# Substitutions in an antibody against a PemK/MazF family toxin

A phenylalanine on a helix near the target's C terminus marked the binding site, alongside a stretch of prolines, small hydrophobic residues and charged side chains. The target was a type II toxin-antitoxin system PemK/MazF family toxin from Acidimicrobiales, and the binder was an antibody Fv.

Target sequence: MIETGEVHLADVNEERRRLVLVVSTSSFHQRSNRVLVAPQIMGAPEDVALPWRVQVDTTVFAIDRMRTVPIERLLERVDRAPSTTCAAIRRAVRFIA

Starting design: VH: QVQLVQSGAEVKKPGSSVKVSCKASGGSFLVSLYSWVRQAPGQGLEWMGWISAFYGTTNYAQKFQGRVIITADESSNTAYMELNSLKSEDTAVYYCAKNEPSPDEIGKESVRFGMAIWGQGTMVTVSS VL: DIVLTQTPLSLPVSLGDQASISCRSSQSLLDSDGDTYLHWYLQKPGQSPKLLIYKVSNRYSGVPDRFSGSGSGTDFTLKISRVEAEDLGVYFCSQRDSKARYTFGAGTKLELK

Folding the sequences together gives this model.
Amino acid sequence: MIETGEVHLADVNEERRRLVLVVSTSSFHQRSNRVLVAPQIMGAPEDVALPWRVQVDTTVFAIDRMRTVPIERLLERVDRAPSTTCAAIRRAVRFIA
Amino acid sequence: QVQLVQSGAEVKKPGSSVKVSCKASGGSFLVSLYSWVRQAPGQGLEWMGWISAFYGTTNYAQKFQGRVIITADESSNTAYMELNSLKSEDTAVYYCAKNEPSPDEIGKESVRFGMAIWGQGTMVTVSS
Amino acid sequence: DIVLTQTPLSLPVSLGDQASISCRSSQSLLDSDGDTYLHWYLQKPGQSPKLLIYKVSNRYSGVPDRFSGSGSGTDFTLKISRVEAEDLGVYFCSQRDSKARYTFGAGTKLELK
């Protein structure tokens, strides 16, 4: 079961596979067979100055670039954000929406 | 106009703690990094750490790790720096600063431009 | 620890002189992203520091064009083409390392002869 805050290696129809952060809930995934994801970007520790830049471990994800992908595009779970970061993801979405 | 206004001067005894405040106005508090930098009398500048106001994430200079606590309070638009176990060599002016230009400027999403906006400084004197 | 060494520590000038201040780092400041995070600040007497130059050569908003920065790797220079009274004070170079931690040089005091 894919859950909010998981970090996956994904095939997003680009030349390279990318890390993505799962933003949507498992309820949505189960009903829709899709996942709302935020892509990794080139980042640095200071990027957390911006609400739409969520950091998990050392990787920065762009909440402002969210997109929906089919679940099968998620190839491998490589990390999971702590519960405090999951709350931060929701705050970031609310800040920009 | 973005402004940072700091709390007033303090006199402290060795072994005590100090907490300096930095109130932001005229800009976005949550879309910022806040740094703390100190300057001992007649000396240069020493970076202590920064905080992300939105996430509460901190980064401390190794020298201050374990003695400094930087916090941010969204409800009051205020950043704080607390320094514990004070010594006479901690006597300095303590500055808060926004770490780089505001991301509200058109075409600027970089947060790595240095410390652009500074508070007026807070003198902390540690004497026995 | 990256150490920044400024020279000279004191630079006496007459108004209208050209001034040149050096900052040398203990290791290259070229980041893996291709940028160099070397900044210059001016602290006038009794005032807070003010940002002048960011990323080696870019003037911050409102900074006069008589200020210019240059350099690469470990060697950096701030030049003032024609010193004015408002330029007097202490100049600091500063760097940001790959862990987003900062250090400052010891400062260069620009003062009248």

Nothing was measured in a laboratory: every structure and outcome was a computational prediction. Numbering runs sequentially along each chain rather than following an antibody scheme. Each mutant was compared with its template, the best design up to that point.

At the start, heavy-chain CDR-H1 and CDR-H2 lay against target Val48, Pro51 and Phe95, while CDR-H3 and light-chain CDR-L3 supplied salt bridges.

## 1. Heavy-chain p.Tyr55Gln

Predicted affinity fell with heavy-chain p.Tyr55Gln. This CDR-H2 tyrosine had rested against target Val48, Pro51, Arg53, Val54 and Ala88, and hydrogen-bonded to the backbone of Pro51 and Arg53. The mutant could not be placed reliably, but a flexible glutamine probably filled that space less well than a ring. The template stayed.

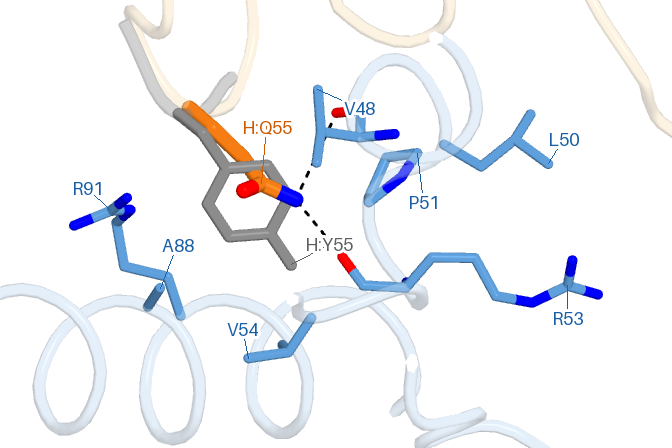
Heavy-chain p.Tyr55Gln is shown with the old side chain in gray, the new one in orange, and target residues including Val48, Pro51 and Arg53 in blue. The close-ups each come from a single predicted structure, whose polar contacts are dashed; only those that persist from model to model count as bonds in the text.

## 2. Heavy-chain p.Tyr55Phe

Heavy-chain p.Tyr55Phe lowered predicted affinity sharply and was discarded. Again, no dependable pose emerged. Phenylalanine kept the ring but lacked the hydroxyl, suggesting that the hydrogen bonds to the target backbone mattered greatly. The milder loss with polar glutamine fitted that reading.

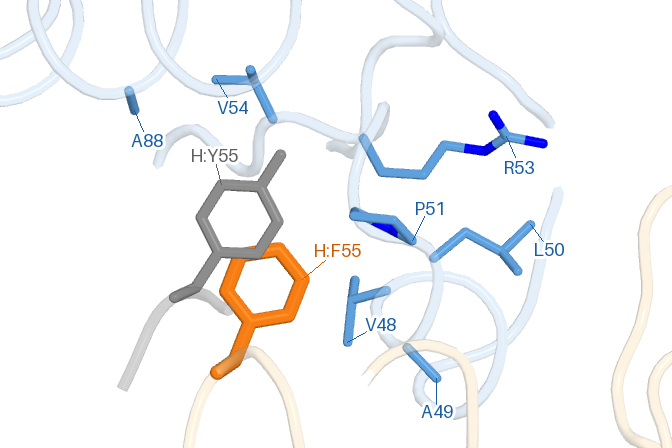
Heavy-chain p.Tyr55Phe is shown among target Val48, Pro51, Arg53 and Val54.

## 3. Heavy-chain p.Gly114Ile

With heavy-chain p.Gly114Ile, predicted affinity rose, and the mutant became the template. Neither residue at this CDR-H3 position held a steady contact with the target. Nearby, heavy-chain Glu109 exchanged its salt bridge to target Arg53 for a hydrogen bond through its own backbone, and gained packing against target Ile41 and a bond to the Met42 backbone. Heavy-chain Val111 left target Glu46 and Ala49. Replacing flexible glycine with a branched residue may have reshaped the loop.

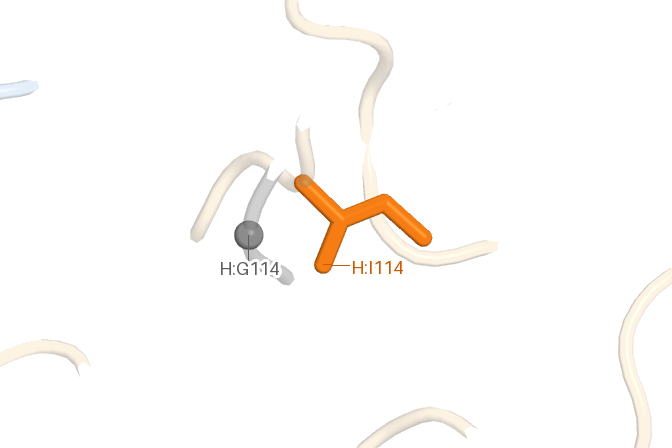
Heavy-chain p.Gly114Ile is shown with no target residue close enough to draw.

## 4. Heavy-chain p.Phe54His + p.Lys108Arg + p.Ser110Gly + p.Phe113Tyr

Heavy-chain p.Phe54His + p.Lys108Arg + p.Ser110Gly + p.Phe113Tyr brought a large fall in predicted affinity. In the template, heavy-chain Phe54 lay against target Pro51, Arg91, Ala92 and Phe95, and Phe113 against target Glu46, Ala49 and Leu50. Heavy-chain Ser110 hydrogen-bonded to target Asp47, while Lys108 only grazed target Arg53.

More polar rings and the missing serine hydroxyl could each have hurt, but the mutant's pose was too uncertain to tell. None of these substitutions was kept.

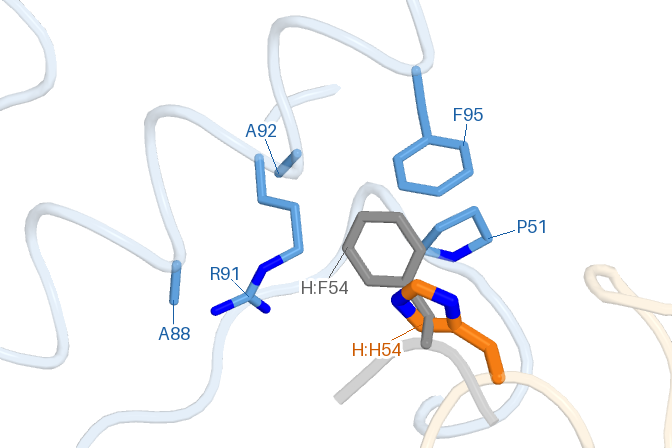
Heavy-chain p.Phe54His is shown with target Pro51, Arg91, Ala92 and Phe95.

## 5. Light-chain p.Lys99Ser

Light-chain p.Lys99Ser left predicted affinity about level and was not adopted. Both side chains merely brushed target Pro45, so length and charge seemed to count for little at this CDR-L3 position.

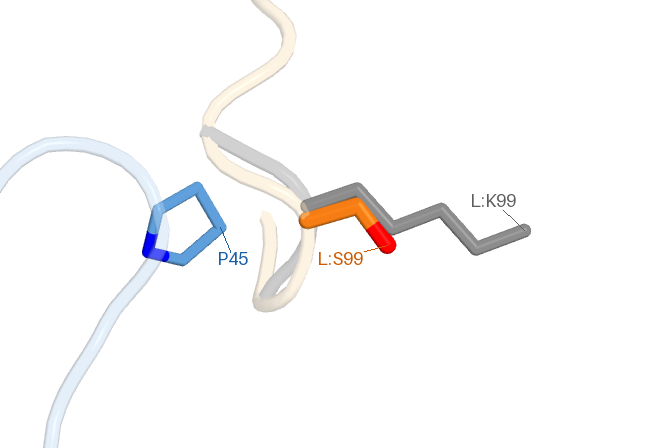
Light-chain p.Lys99Ser is shown beside target Pro45.

## 6. Heavy-chain p.Leu30Phe + p.Phe54Val + light-chain p.Arg96Tyr + p.Ala100Tyr

After heavy-chain p.Leu30Phe + p.Phe54Val + light-chain p.Arg96Tyr + p.Ala100Tyr, predicted affinity fell steeply, and the template stayed. Heavy-chain Val54 only skimmed target Arg91, where phenylalanine had packed broadly. Light-chain Tyr96 replaced the salt bridge to target Glu46 with a hydrogen bond and packing.

Heavy-chain Phe30 reached target Pro51 as well as Phe95, but its neighbour Val31 lost both. Light-chain Tyr100 met target Ala44 and Pro45 instead of Pro45 and Glu46. The lost ring and charge were plausible causes, though neither was tested alone.

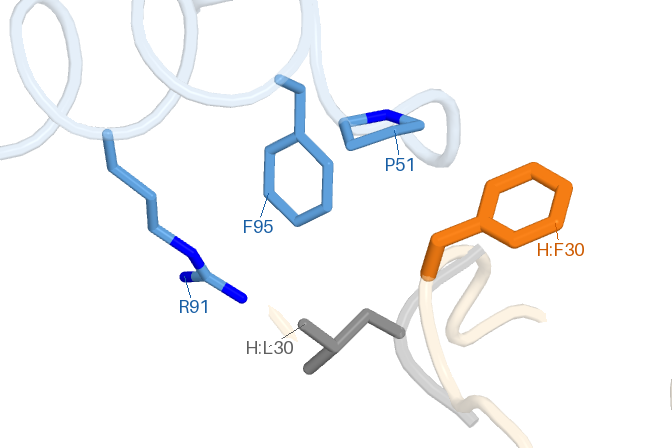
Heavy-chain p.Leu30Phe is shown with target Pro51, Arg91 and Phe95.

## 7. Heavy-chain p.Ser28Asp + p.Val31Ala + p.Thr57Val + light-chain p.Tyr102Phe

Heavy-chain p.Ser28Asp + p.Val31Ala + p.Thr57Val + light-chain p.Tyr102Phe raised predicted affinity, and all four entered the template. On the heavy chain, Asp28 came just within reach of target Phe95, Ala31 kept target Pro51 but lost Phe95, and Val57 offered target Val48 a wholly nonpolar neighbour. Light-chain Phe102 gave up a marginal contact with target Glu46.

Elsewhere, heavy-chain Arg112 gained packing against target Ala44, and heavy-chain Tyr55 left target Ala88. These modest shifts did not clearly explain the gain or single out a substitution.

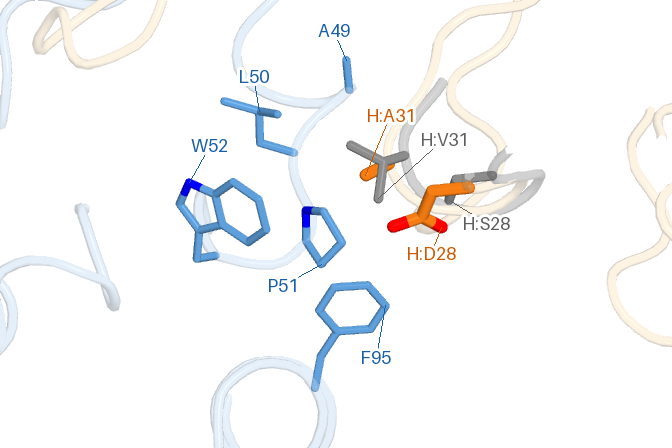
Heavy-chain p.Val31Ala + p.Ser28Asp are shown near target Ala49, Pro51 and Phe95.

## 8. Heavy-chain p.Tyr55Val

A large drop in predicted affinity followed heavy-chain p.Tyr55Val, which was set aside. Valine made only glancing contact with target Val48 and Arg91, and the hydrogen bonds to the Pro51 and Arg53 backbone were gone. It apparently lacked both the reach and the polar tip that this position favored.

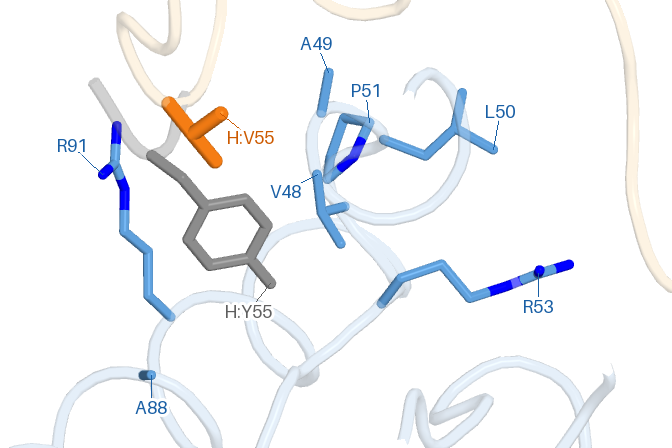
Heavy-chain p.Tyr55Val is shown with target Val48, Pro51, Arg53 and Arg91.

## 9. Heavy-chain p.Trp50Leu

Heavy-chain p.Trp50Leu sent predicted affinity far below that of the template, which stayed. The CDR-H2 tryptophan had covered target Pro45 and Val48, whereas leucine made no lasting contact. Heavy-chain Tyr55 also lost its packing against target Pro51, and heavy-chain Glu74 its salt bridge to target Arg91. The broad indole ring may therefore have helped seat the wider interface.

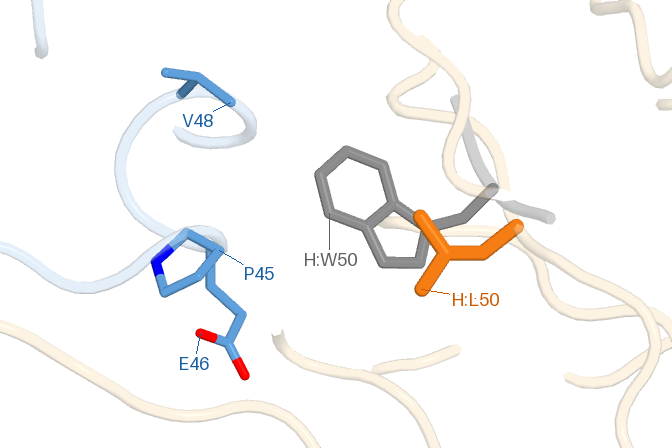
Heavy-chain p.Trp50Leu is shown with target Pro45, Glu46 and Val48.

## 10. Heavy-chain p.Leu33Val

Predicted affinity hardly moved with heavy-chain p.Leu33Val, so the template was retained. The CDR-H1 leucine had lain against target Glu46 and Ala49, while the shorter valine scarcely reached Ala49. Neighbours rearranged, perhaps compensating: heavy-chain Trp50 traded target Pro45 for Ala49, and heavy-chain Asp28 and Ala31 replaced Leu30 against target Phe95.

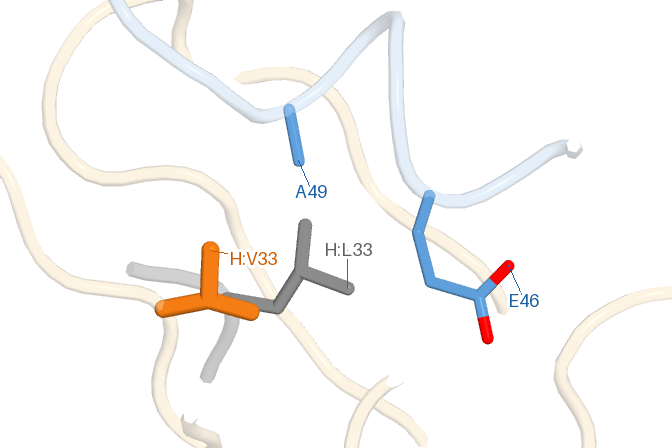
Heavy-chain p.Leu33Val is shown beside target Glu46 and Ala49.

## 11. Heavy-chain p.Phe54Tyr + p.Tyr55Arg + p.Arg112Pro + light-chain p.Lys99Glu

With heavy-chain p.Phe54Tyr + p.Tyr55Arg + p.Arg112Pro + light-chain p.Lys99Glu, predicted affinity fell heavily, and the mutant was dropped. Heavy-chain Arg55 bonded to the backbone of target Val48 and Arg53 but lost the tyrosine's packing. Heavy-chain Tyr54 lost target Phe95, heavy-chain Pro112 lost target Ala44, and light-chain Glu99 remained peripheral. Hydrogen bonding alone may have been insufficient at position 55, although the accompanying substitutions left that uncertain.

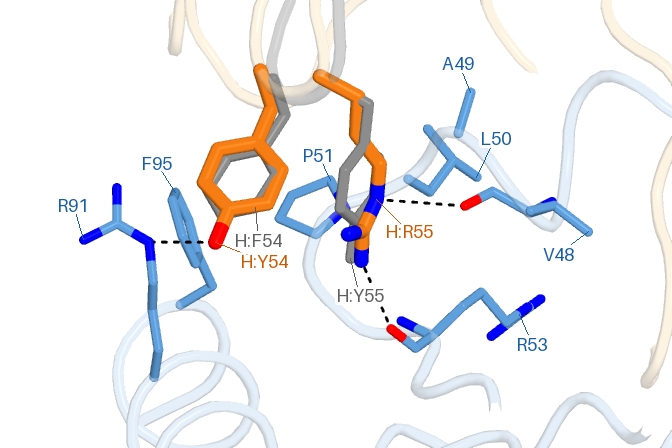
Heavy-chain p.Tyr55Arg + p.Phe54Tyr are shown near target Val48, Pro51, Arg53 and Arg91, with the old binder laid onto the new pose.

## 12. Light-chain p.Ser98Leu

Light-chain p.Ser98Leu made no appreciable difference to predicted affinity and was not kept. Like serine, leucine only grazed target Pro45, so its added hydrophobic surface apparently found little to cover.

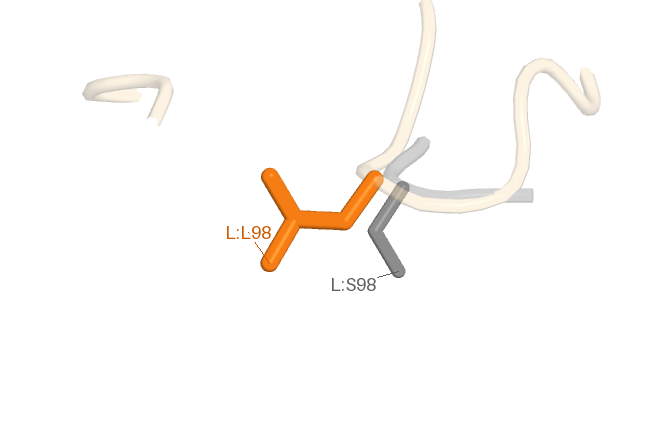
Light-chain p.Ser98Leu is shown with no target residue near enough to draw.

## 13. Heavy-chain p.Glu109Asp

Predicted affinity held roughly steady under heavy-chain p.Glu109Asp, and the template stayed. Aspartate kept the salt bridge to target Arg65 and the bond from its own backbone to target Arg53. It lost packing against target Ile41 and Arg65 and the bond to the Met42 backbone, suggesting that those contacts were dispensable.

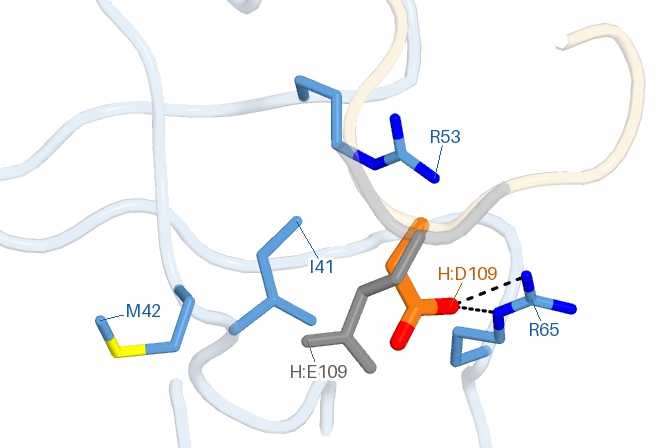
Heavy-chain p.Glu109Asp is shown with target Ile41, Met42, Arg53 and Arg65.

## 14. Light-chain p.Lys99Ser

On the newer template, light-chain p.Lys99Ser again left predicted affinity essentially unchanged. Contact with target Pro45 was faint before and after, and lysine was retained.

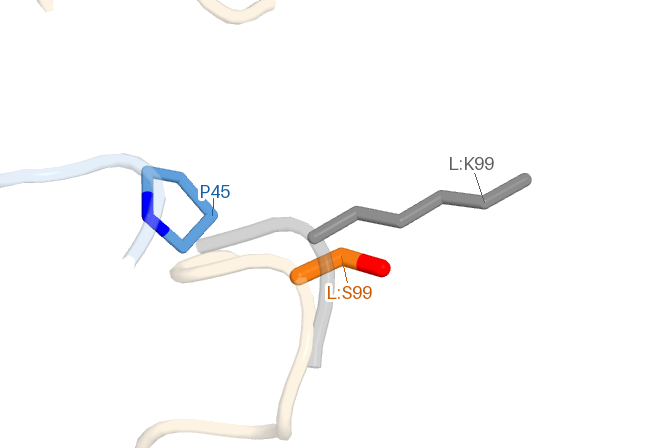
Light-chain p.Lys99Ser is shown next to target Pro45.

## 15. Heavy-chain p.Ser32Ile

Heavy-chain p.Ser32Ile lowered predicted affinity and was not carried forward. The CDR-H1 serine had shared a backbone-to-backbone hydrogen bond with target Ala49, which isoleucine only brushed. Heavy-chain Ser110 also lost its bonds to target Ala44 and Asp47, although heavy-chain Phe113 gained a backbone bond to target Glu46. The bulkier side chain probably displaced the main chain, which is how a substitution can break a backbone bond.

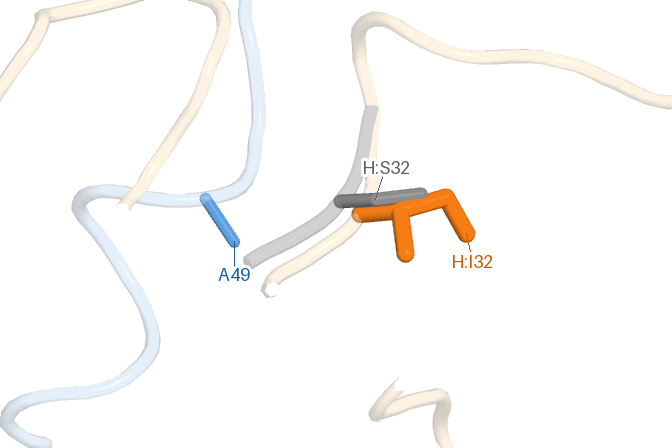
Heavy-chain p.Ser32Ile is shown beside target Ala49.

## The final design and the target's preferences

The best design was mutant 7, carrying heavy-chain p.Ser28Asp + p.Val31Ala + p.Thr57Val + p.Gly114Ile + light-chain p.Tyr102Phe. Its predicted affinity was far above that of the start, and its interface was modelled with moderate confidence.

Final design: VH: QVQLVQSGAEVKKPGSSVKVSCKASGGDFLASLYSWVRQAPGQGLEWMGWISAFYGVTNYAQKFQGRVIITADESSNTAYMELNSLKSEDTAVYYCAKNEPSPDEIGKESVRFIMAIWGQGTMVTVSS VL: DIVLTQTPLSLPVSLGDQASISCRSSQSLLDSDGDTYLHWYLQKPGQSPKLLIYKVSNRYSGVPDRFSGSGSGTDFTLKISRVEAEDLGVYFCSQRDSKARFTFGAGTKLELK

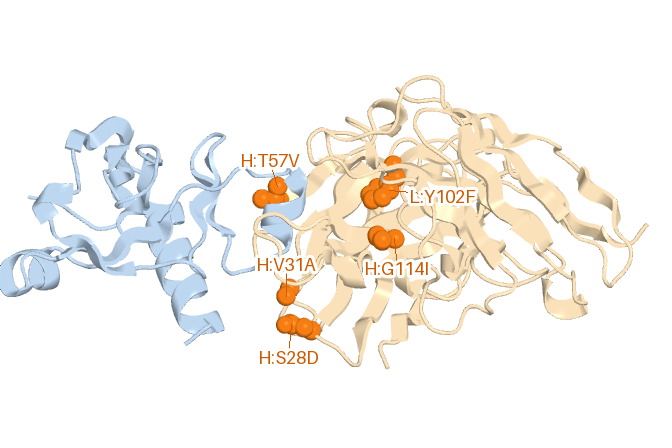
The whole final complex is shown with the target in pale blue, the binder in pale orange, and side chains that differ from the start as orange spheres.

The predictions favored an aromatic heavy-chain CDR-H2. Trp50 supplied a broad ring over target Pro45 and Val48, and Tyr55 combined a ring with a hydroxyl for the target backbone. Heavy-chain Phe54 against target Phe95, heavy-chain Ser110 and Phe113, and positively charged light-chain Arg96 opposite target Glu46 also looked worth keeping, though they were changed only in combinations.

The predictions also favored small serine at heavy-chain 32 and isoleucine over glycine at heavy-chain 114, and accepted either acid at heavy-chain 109, facing target Arg65. Heavy-chain 33 and light-chain 98 and 99 tolerated the substitutions tried. The changes to avoid were shrinking the CDR-H2 aromatics, removing the hydroxyl of heavy-chain Tyr55, and adding bulk where CDR-H1 met the target backbone.